The target was a DinB superfamily protein from Planctomycetia: MSWNSQQFILEDLNLVHRYTLDMLSHVEDGLWFKQPQPGINTIAWQVGHIALVRYRLCLGLVRGESAGDSQLLPIAEYSRMFGKGSMPAKDPVAEYPSAGELRESLLAVHRQVMEEVPQLAESVLAEPCNITHPLFSTKGQAMRFCSKHEMLHVGQIGLLRRLLHCEIIR

The starting binder was a nanobody (VHH), numbered sequentially along its chain: QVQLVESGGGLVQAGGSLRLSCAASGFTFSEYRMAWYRQAPGKEREWVAAISSVRSITKYADSVKGRFTISRDNAKNTVYLQMNSLKPEDTAVYYCYVGLQNEYWGQGTQVTVSA

The two are predicted to dock like this:
């Protein structure tokens, strides 16, 4: 078996996706919306952010936004609520999507990435991104960064679980 | 310019039903969650229900669960609130809400539930 960039990208994305789901397991839905301290992002925010960034780095940045993408997650809404620089909601229970909706967005984006990334020509991975970013310049590098970015937020979820007195998993 | 226009309020006896509508314009309605809030005299505005843009997932405040149903029609840019088994404590001005870069509210529609 020969290894290629798509295979490594997919393996890393699947690994971190399982870790994200594991860290969300045993967290009651209500706890997704509790701030352990004022100004600290909630678990709900972390999940919305992970879903949004995976969409951007593995789908939107790679092939552009397509008409069906709004069925994966409400892109404009998630960009406002969960994007870089977004303000924490004053009333997360009222303002954020439900835990179930956030979970479905996370799952839907991952399923779409698992369908599209294997179909990419290797030459696409070498193409420059249409954005400027300090940590990547090609589409392939952006997809590789996606799993590292998500692992950072998995660690933040782990801290939030401890601050909310959830069972330690890892 | 974002506009939200509520209608369907009125006077109803306890146990009755009303259906509120909110016509939306000035933004891409199908991409944003919509919500209903209400404000009773002398009280702070409180959240009632919300509906997501994707998959139309609904949420309700505990005080209205099982009695109220939120729905949306993206073709008509309209969100609805079906209110059944109304109680006098449901008396309030009901507001449609969307959160974009700013918070946007409708003018409100009065619902009065008599004993």
């Amino acid at each position: 078996m020969s290894w290629n960039s798509q295979q490594f990208i997919l393996e890393d994305l699947n690994l971190v996706h399982r870790y994200t789901l594991d860290m969300l397991s045993h967290v009651e839905d209500g706890l997704w919306f509790k701030q352990p301290q004022p100004g600290i992002n909630t678990i709900a925010w972390q999940v919305g952010h992970i879903a949004l960034v995976r969409y951007r780095l593995c789908l939107g940045l790679v092939r552009g936004e397509s008409a069906g993408d709004s069925q994966l997650l409400p892109i404009a809404e998630y960009s406002r609520m969960f994007g870089k620089g977004s303000m924490p909601a004053k009333d997360p229970v009222a303002e954020y999507p439900s835990a179930g909706e956030l979970r479905e967005s996370l799952l839907a984006v991952h399923r779409q990435v698992m369908e599209e990334v294997p179909q990419l020509a290797e030459s696409v991975l070498a193409e420059p991104c249409n954005i400027t970013h300090p940590l990547f310049s090609t589409k392939g590098q952006a997809m590789r960064f996606c799993s590292k970015h998500e692992m950072l937020h998995v660690g933040q979820i782990g801290l939030l679980r401890r601050l909310l007195h959830c069972e330690i998993i890892r | 310019q974002v506009q939200l226009v509520e209608s369907g309020g009125g006077l109803v006896q306890a146990g009755g039903s009303l259906r509120l509508s909110c016509a939306a314009s000035g933004f891409t309605f199908s991409e944003y969650r919509m919500a209903w809030y209400r404000q009773a005299p002398g009280k702070e505005r409180e959240w009632v229900a919300a509906i997501s843009s994707v998959r139309s997932i609904t949420k309700y405040a505990d005080s209205v669960k099982g009695r109220f149903t939120i729905s949306r029609d993206n073709a008509k840019n309209t969100v609805y609130l079906q209110m059944n088994s109304l109680k006098p404590e449901d008396t309030a001005v009901y507001y449609c809400y969307v959160g974009l870069q700013n918070e946007y509210w409708g003018q409100g529609t009065q619902v009065t539930v008599s004993a």

All structures were computed, and each effect on binding was judged from a prediction model's scoring of the interface, not measured.

The first step combined the binder edits Y32V and R55V, and the result was far inferior by the score. In CDR1, Y32 had rested against target A76 and E77, while R55 in CDR2 had hydrogen-bonded to the backbone of target Q71. Valine offers neither a broad ring nor a side-chain donor, so either loss could have mattered. The variant could not be placed reliably, and the starting design remained the parent sequence.

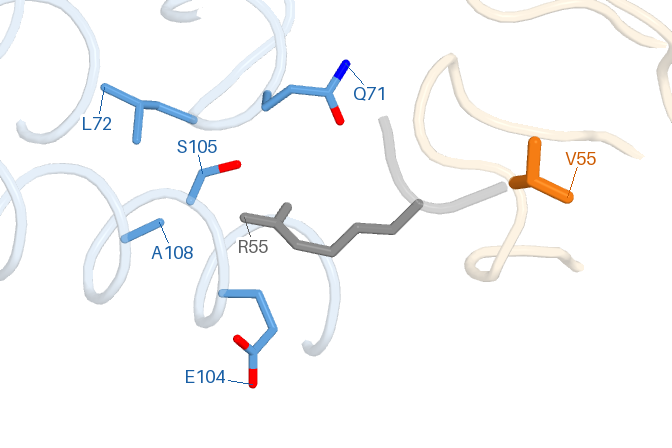
R55V is overlaid on the earlier pose near target Q71, L72 and E104, with the old side chain gray, the new one orange and target residues blue. Here and below, any dashes link polar atoms that lie close in one sampled model; the text goes by what most predictions agree on, which may be fewer bonds.

Pairing E31H with G99E gave a design inferior by the score. Binder E31 had only grazed target P74, A76 and E77, and the backbone of G99 in CDR3 had hydrogen-bonded to target R80. No dependable pose emerged to show which edit was responsible, and both were dropped.

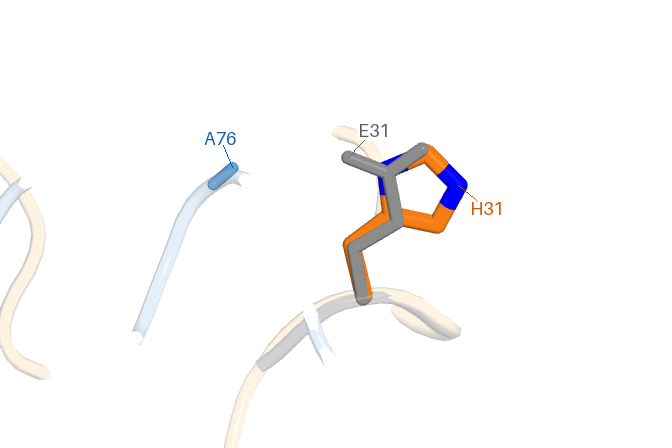
E31H is overlaid on the earlier pose beside target A76.

S30P with G99R proved superior by the score, and both edits entered the parent sequence. Binder position 30 made no lasting target contact as serine or proline. R99 lay against target R80 in place of the glycine's backbone hydrogen bond, and binder R33 gained contact with target P97. Arginines can stack despite their like charges, and proline may have stiffened CDR1, but neither edit was tested alone.

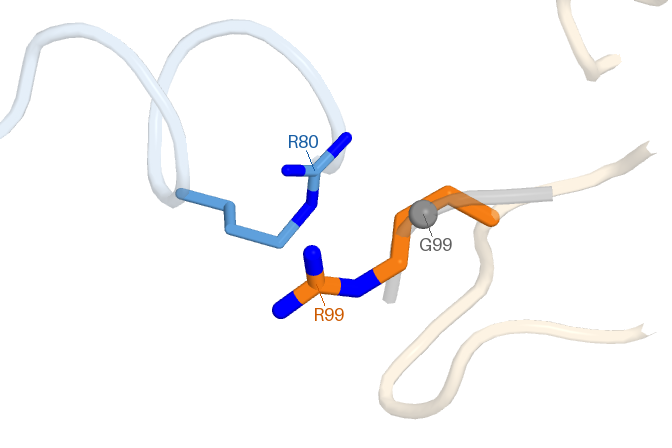
G99R is shown with target R80.

By the score, the CDR2 edit K59M was far inferior. The lysine had donated hydrogen bonds to the backbone of target V93 and Y96 while lying against S98. Methionine has a similar reach but no amino group, which probably explains why the variant had no reliable pose.

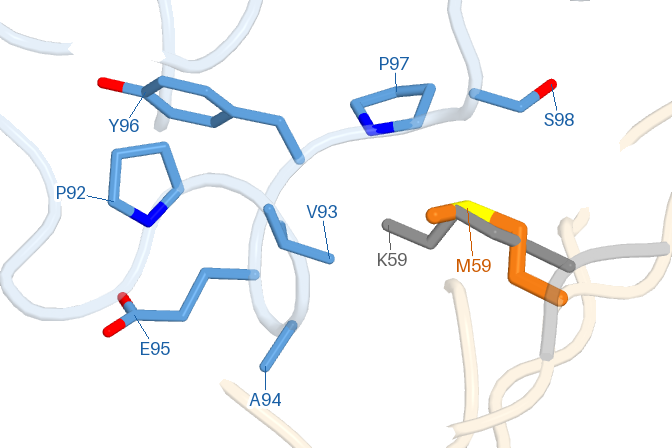
K59M is shown with target residues P92 to S98.

The next step, K59L, was also far inferior by the score and left the pose uncertain. Leucine, like methionine, cannot donate to backbone carbonyls. Together the two edits suggested that this stretch of the target needed the lysine's polar tip, and K59 was retained.

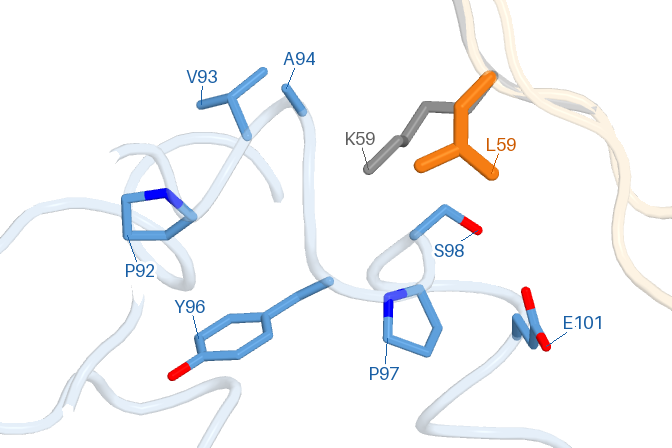
K59L is overlaid on the earlier pose near target V93, Y96 and S98.

In CDR1, R33V produced a variant far inferior by the score. In the parent sequence, R33 had formed salt bridges with target E77 and E101 and had lain against E77 and P97. A short, neutral valine presumably could not span this acidic patch, and the model found no convincing placement.

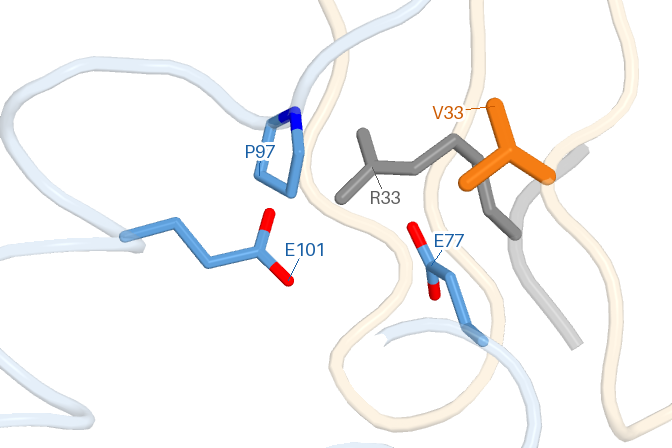
R33V is shown with target E77, P97 and E101.

R33D likewise came out far inferior by the score. Aspartate would bring a negative charge toward the target glutamates that arginine had paired with, although no trustworthy pose confirmed this. Because neutral valine had also fared badly, the loss of arginine's length and positive charge was the likelier shared cause, and R33 stayed.

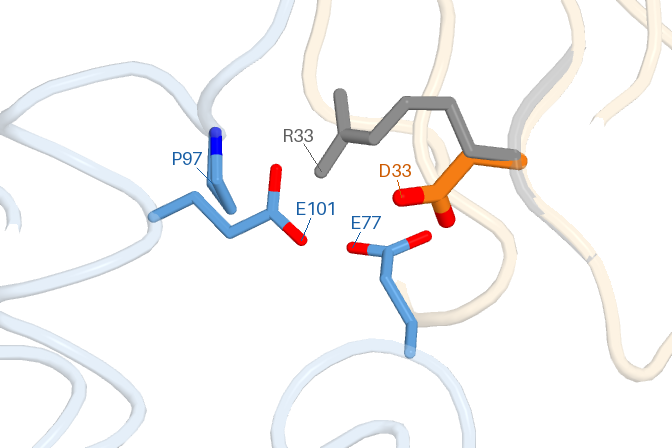
R33D is overlaid on the earlier pose near target E77, P97 and E101.

The CDR2 edit I57Y was superior by the score and was carried forward. Isoleucine had rested on target E101 alone, whereas tyrosine covered G100, E101 and E104, suggesting that a broad ring suited this helix surface. Binder R55 gained packing and a salt bridge with target E104, and framework W47 reached target V93. Meanwhile, binder R33 lost its salt bridge to target E77, and binder V54 lost contact with target L73.

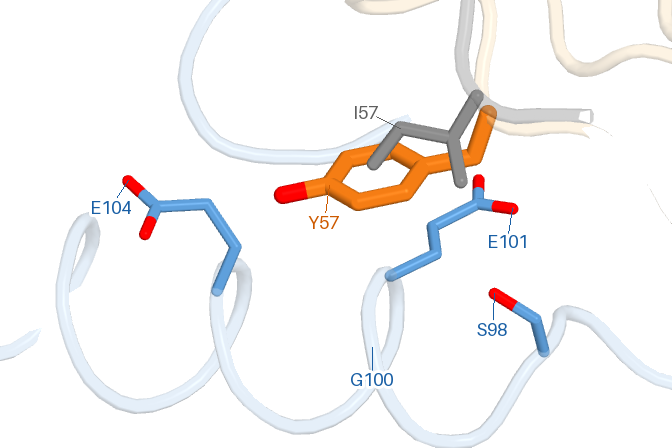
I57Y is shown with target G100, E101 and E104.

V54I followed and, being superior by the score, joined the parent sequence. Valine had touched target Q71 and P74; isoleucine kept both and also reached L73, so its extra carbon probably filled this largely nonpolar patch better. Elsewhere, binder Y32 settled against target E77, binder R55 hydrogen-bonded to the backbone of target L72, and the backbone of binder L100 bonded to target R80.

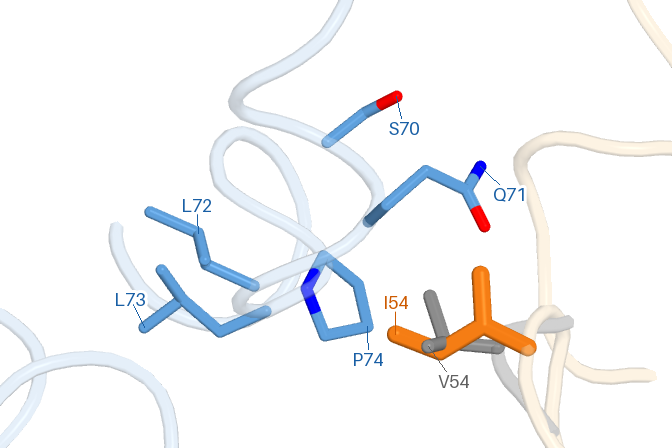
V54I is shown with target Q71, L73 and P74.

S56G left the design about level by the score and was not adopted. Neither residue at binder position 56 held a steady contact with the target. Binder R33 and Y57 gained hydrogen bonds to the target backbone, perhaps offsetting the loss of the R33 salt bridge to target E101 and the L100 bond to target R80.

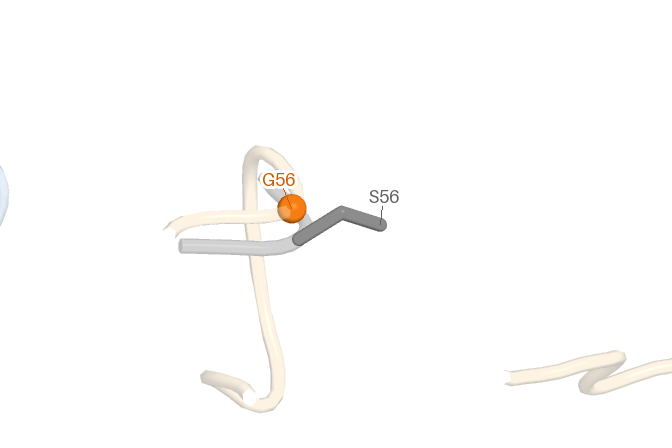
S56G is shown with no target residue close enough to be drawn.

With R55N, the design became far inferior by the score. Arginine had hydrogen-bonded to the backbone of target Q71 and L72 while lying along E104, whereas asparagine merely brushed E104. Although asparagine can donate hydrogen bonds, it was apparently too short to deliver them here, and R55 was kept.

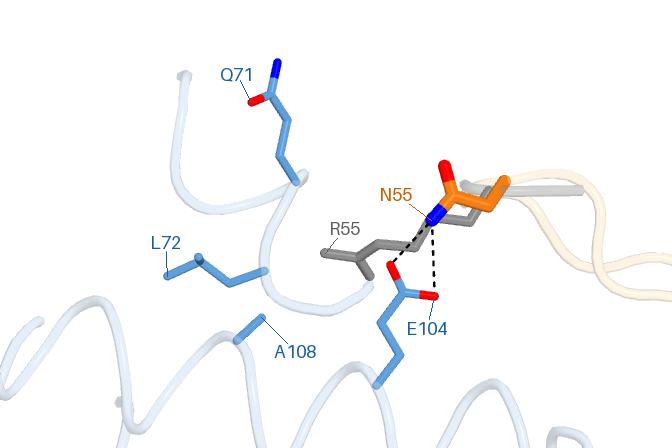
R55N is shown with target Q71, L72 and E104.

A step combining E31R and S53Y was inferior by the score. Binder position 31 stayed peripheral, trading a faint contact with target E77 for one with A67. Binder S53 had only skimmed target P74 and E77, while tyrosine lay against S70 and P74 and hydrogen-bonded to the S70 backbone. However, binder Y32 lost its packing on target E77, binder R33 its backbone bond to the same residue, and binder R55 its bond to target Q71. The new contacts may have displaced more useful ones, and neither edit was kept.

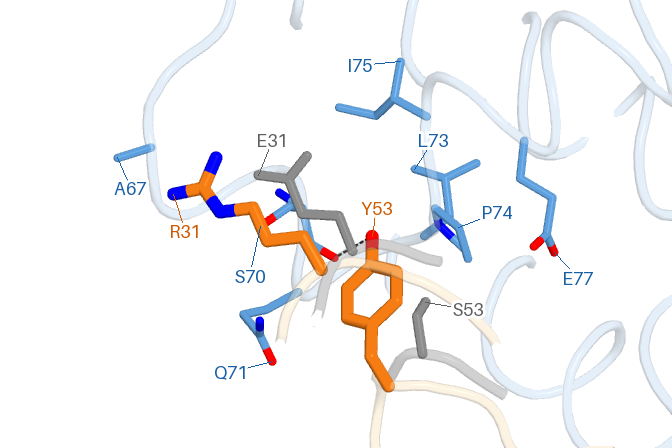
S53Y and E31R are shown with target A67, S70, P74 and E77.

Together, I54V and Y57T were far inferior by the score and were discarded. Valine retained target L73 and P74 but lost Q71. Threonine touched and hydrogen-bonded to target E101 but no longer covered G100 or E104, and the salt bridge to E101 passed from binder R33 to R55. The earlier design with V54 and Y57 had trailed the parent sequence by less, so removing the ring probably added to the decline.

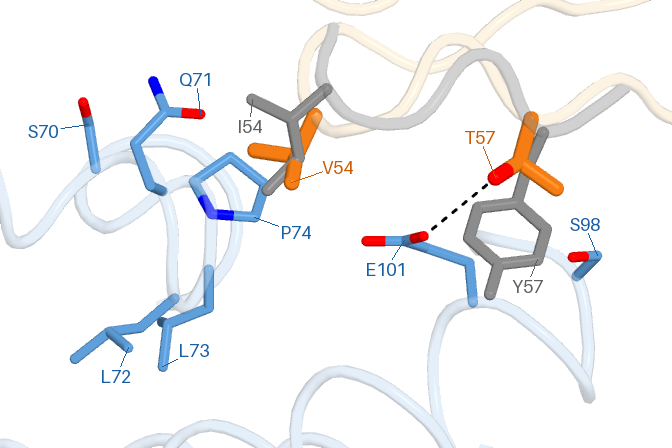
I54V and Y57T are shown with target Q71, L73, P74 and E101.

The combination of E31L and R55N was far inferior to the parent sequence by the score. Leucine exchanged a glancing contact with target E77 for one with S70, while asparagine again gave up the bonds to target Q71 and L72. Binder Y32, R33 and L100 also lost interactions. R55N alone had caused a large decline, so it could account for this one.

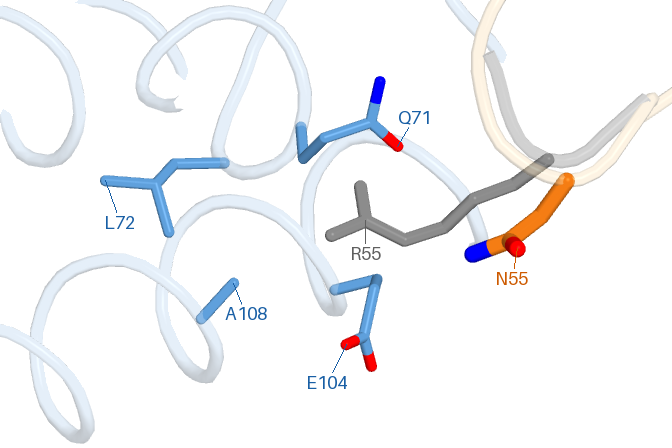
R55N is shown near target Q71, L72, E104 and A108.

E31L paired with Q101D was comparable by the score, and the parent sequence stood. Binder L31 only brushed target S70 and E77, and binder position 101 in CDR3 had no stable contact before or after. This tolerance of E31L supported R55N as the cause of the preceding decline.

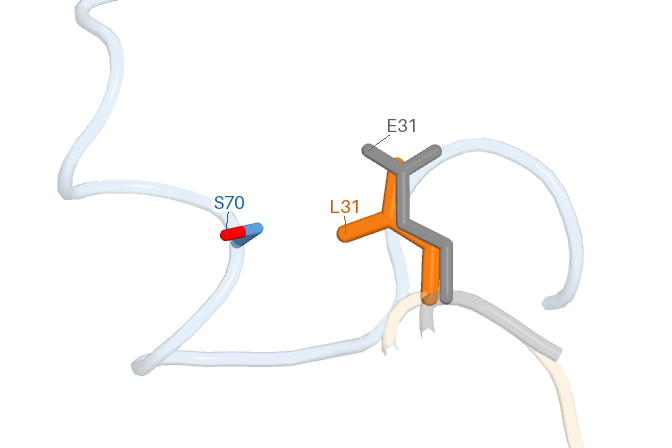
E31L is shown with target S70.

The best design carried S30P, V54I, I57Y and G99R, had a confidently predicted interface, and was far superior to the start by the score: QVQLVESGGGLVQAGGSLRLSCAASGFTFPEYRMAWYRQAPGKEREWVAAISSIRSYTKYADSVKGRFTISRDNAKNTVYLQMNSLKPEDTAVYYCYVRLQNEYWGQGTQVTVSA

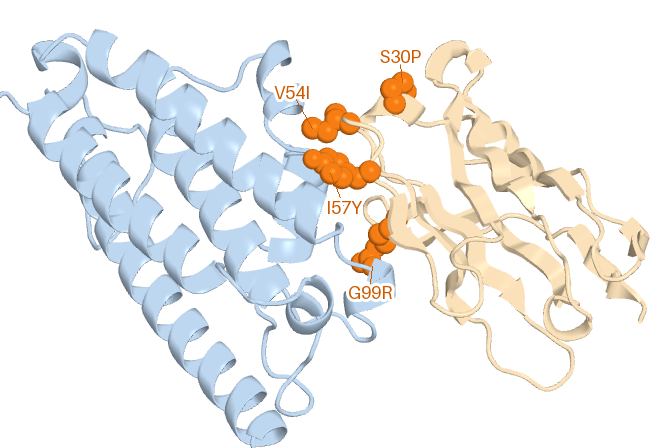
The whole final complex is shown with the target pale blue, the binder pale orange and the side chains that differ from the start as orange spheres.

Against this target, the predictions favored three long, positively charged binder side chains: R33 at target E77 and E101, R55 at the backbone of target Q71 and L72, and K59 at the backbone of target V93 and Y96. Around them, predicted binding improved with fuller packing, from aliphatic I54 against target Q71, L73 and P74 and aromatic Y57 across target G100, E101 and E104. Binder Y32, W47 and L100 supplied supporting contacts, while R99 against target R80 was tested and favored only together with P30.

The predictions argued against shortening or neutralizing R33 or R55, replacing K59 with a hydrophobic residue and, less certainly, shrinking Y57 or adding bulk at binder position 53. The peripheral edits E31L, S56G and Q101D were tolerated but brought no predicted gain.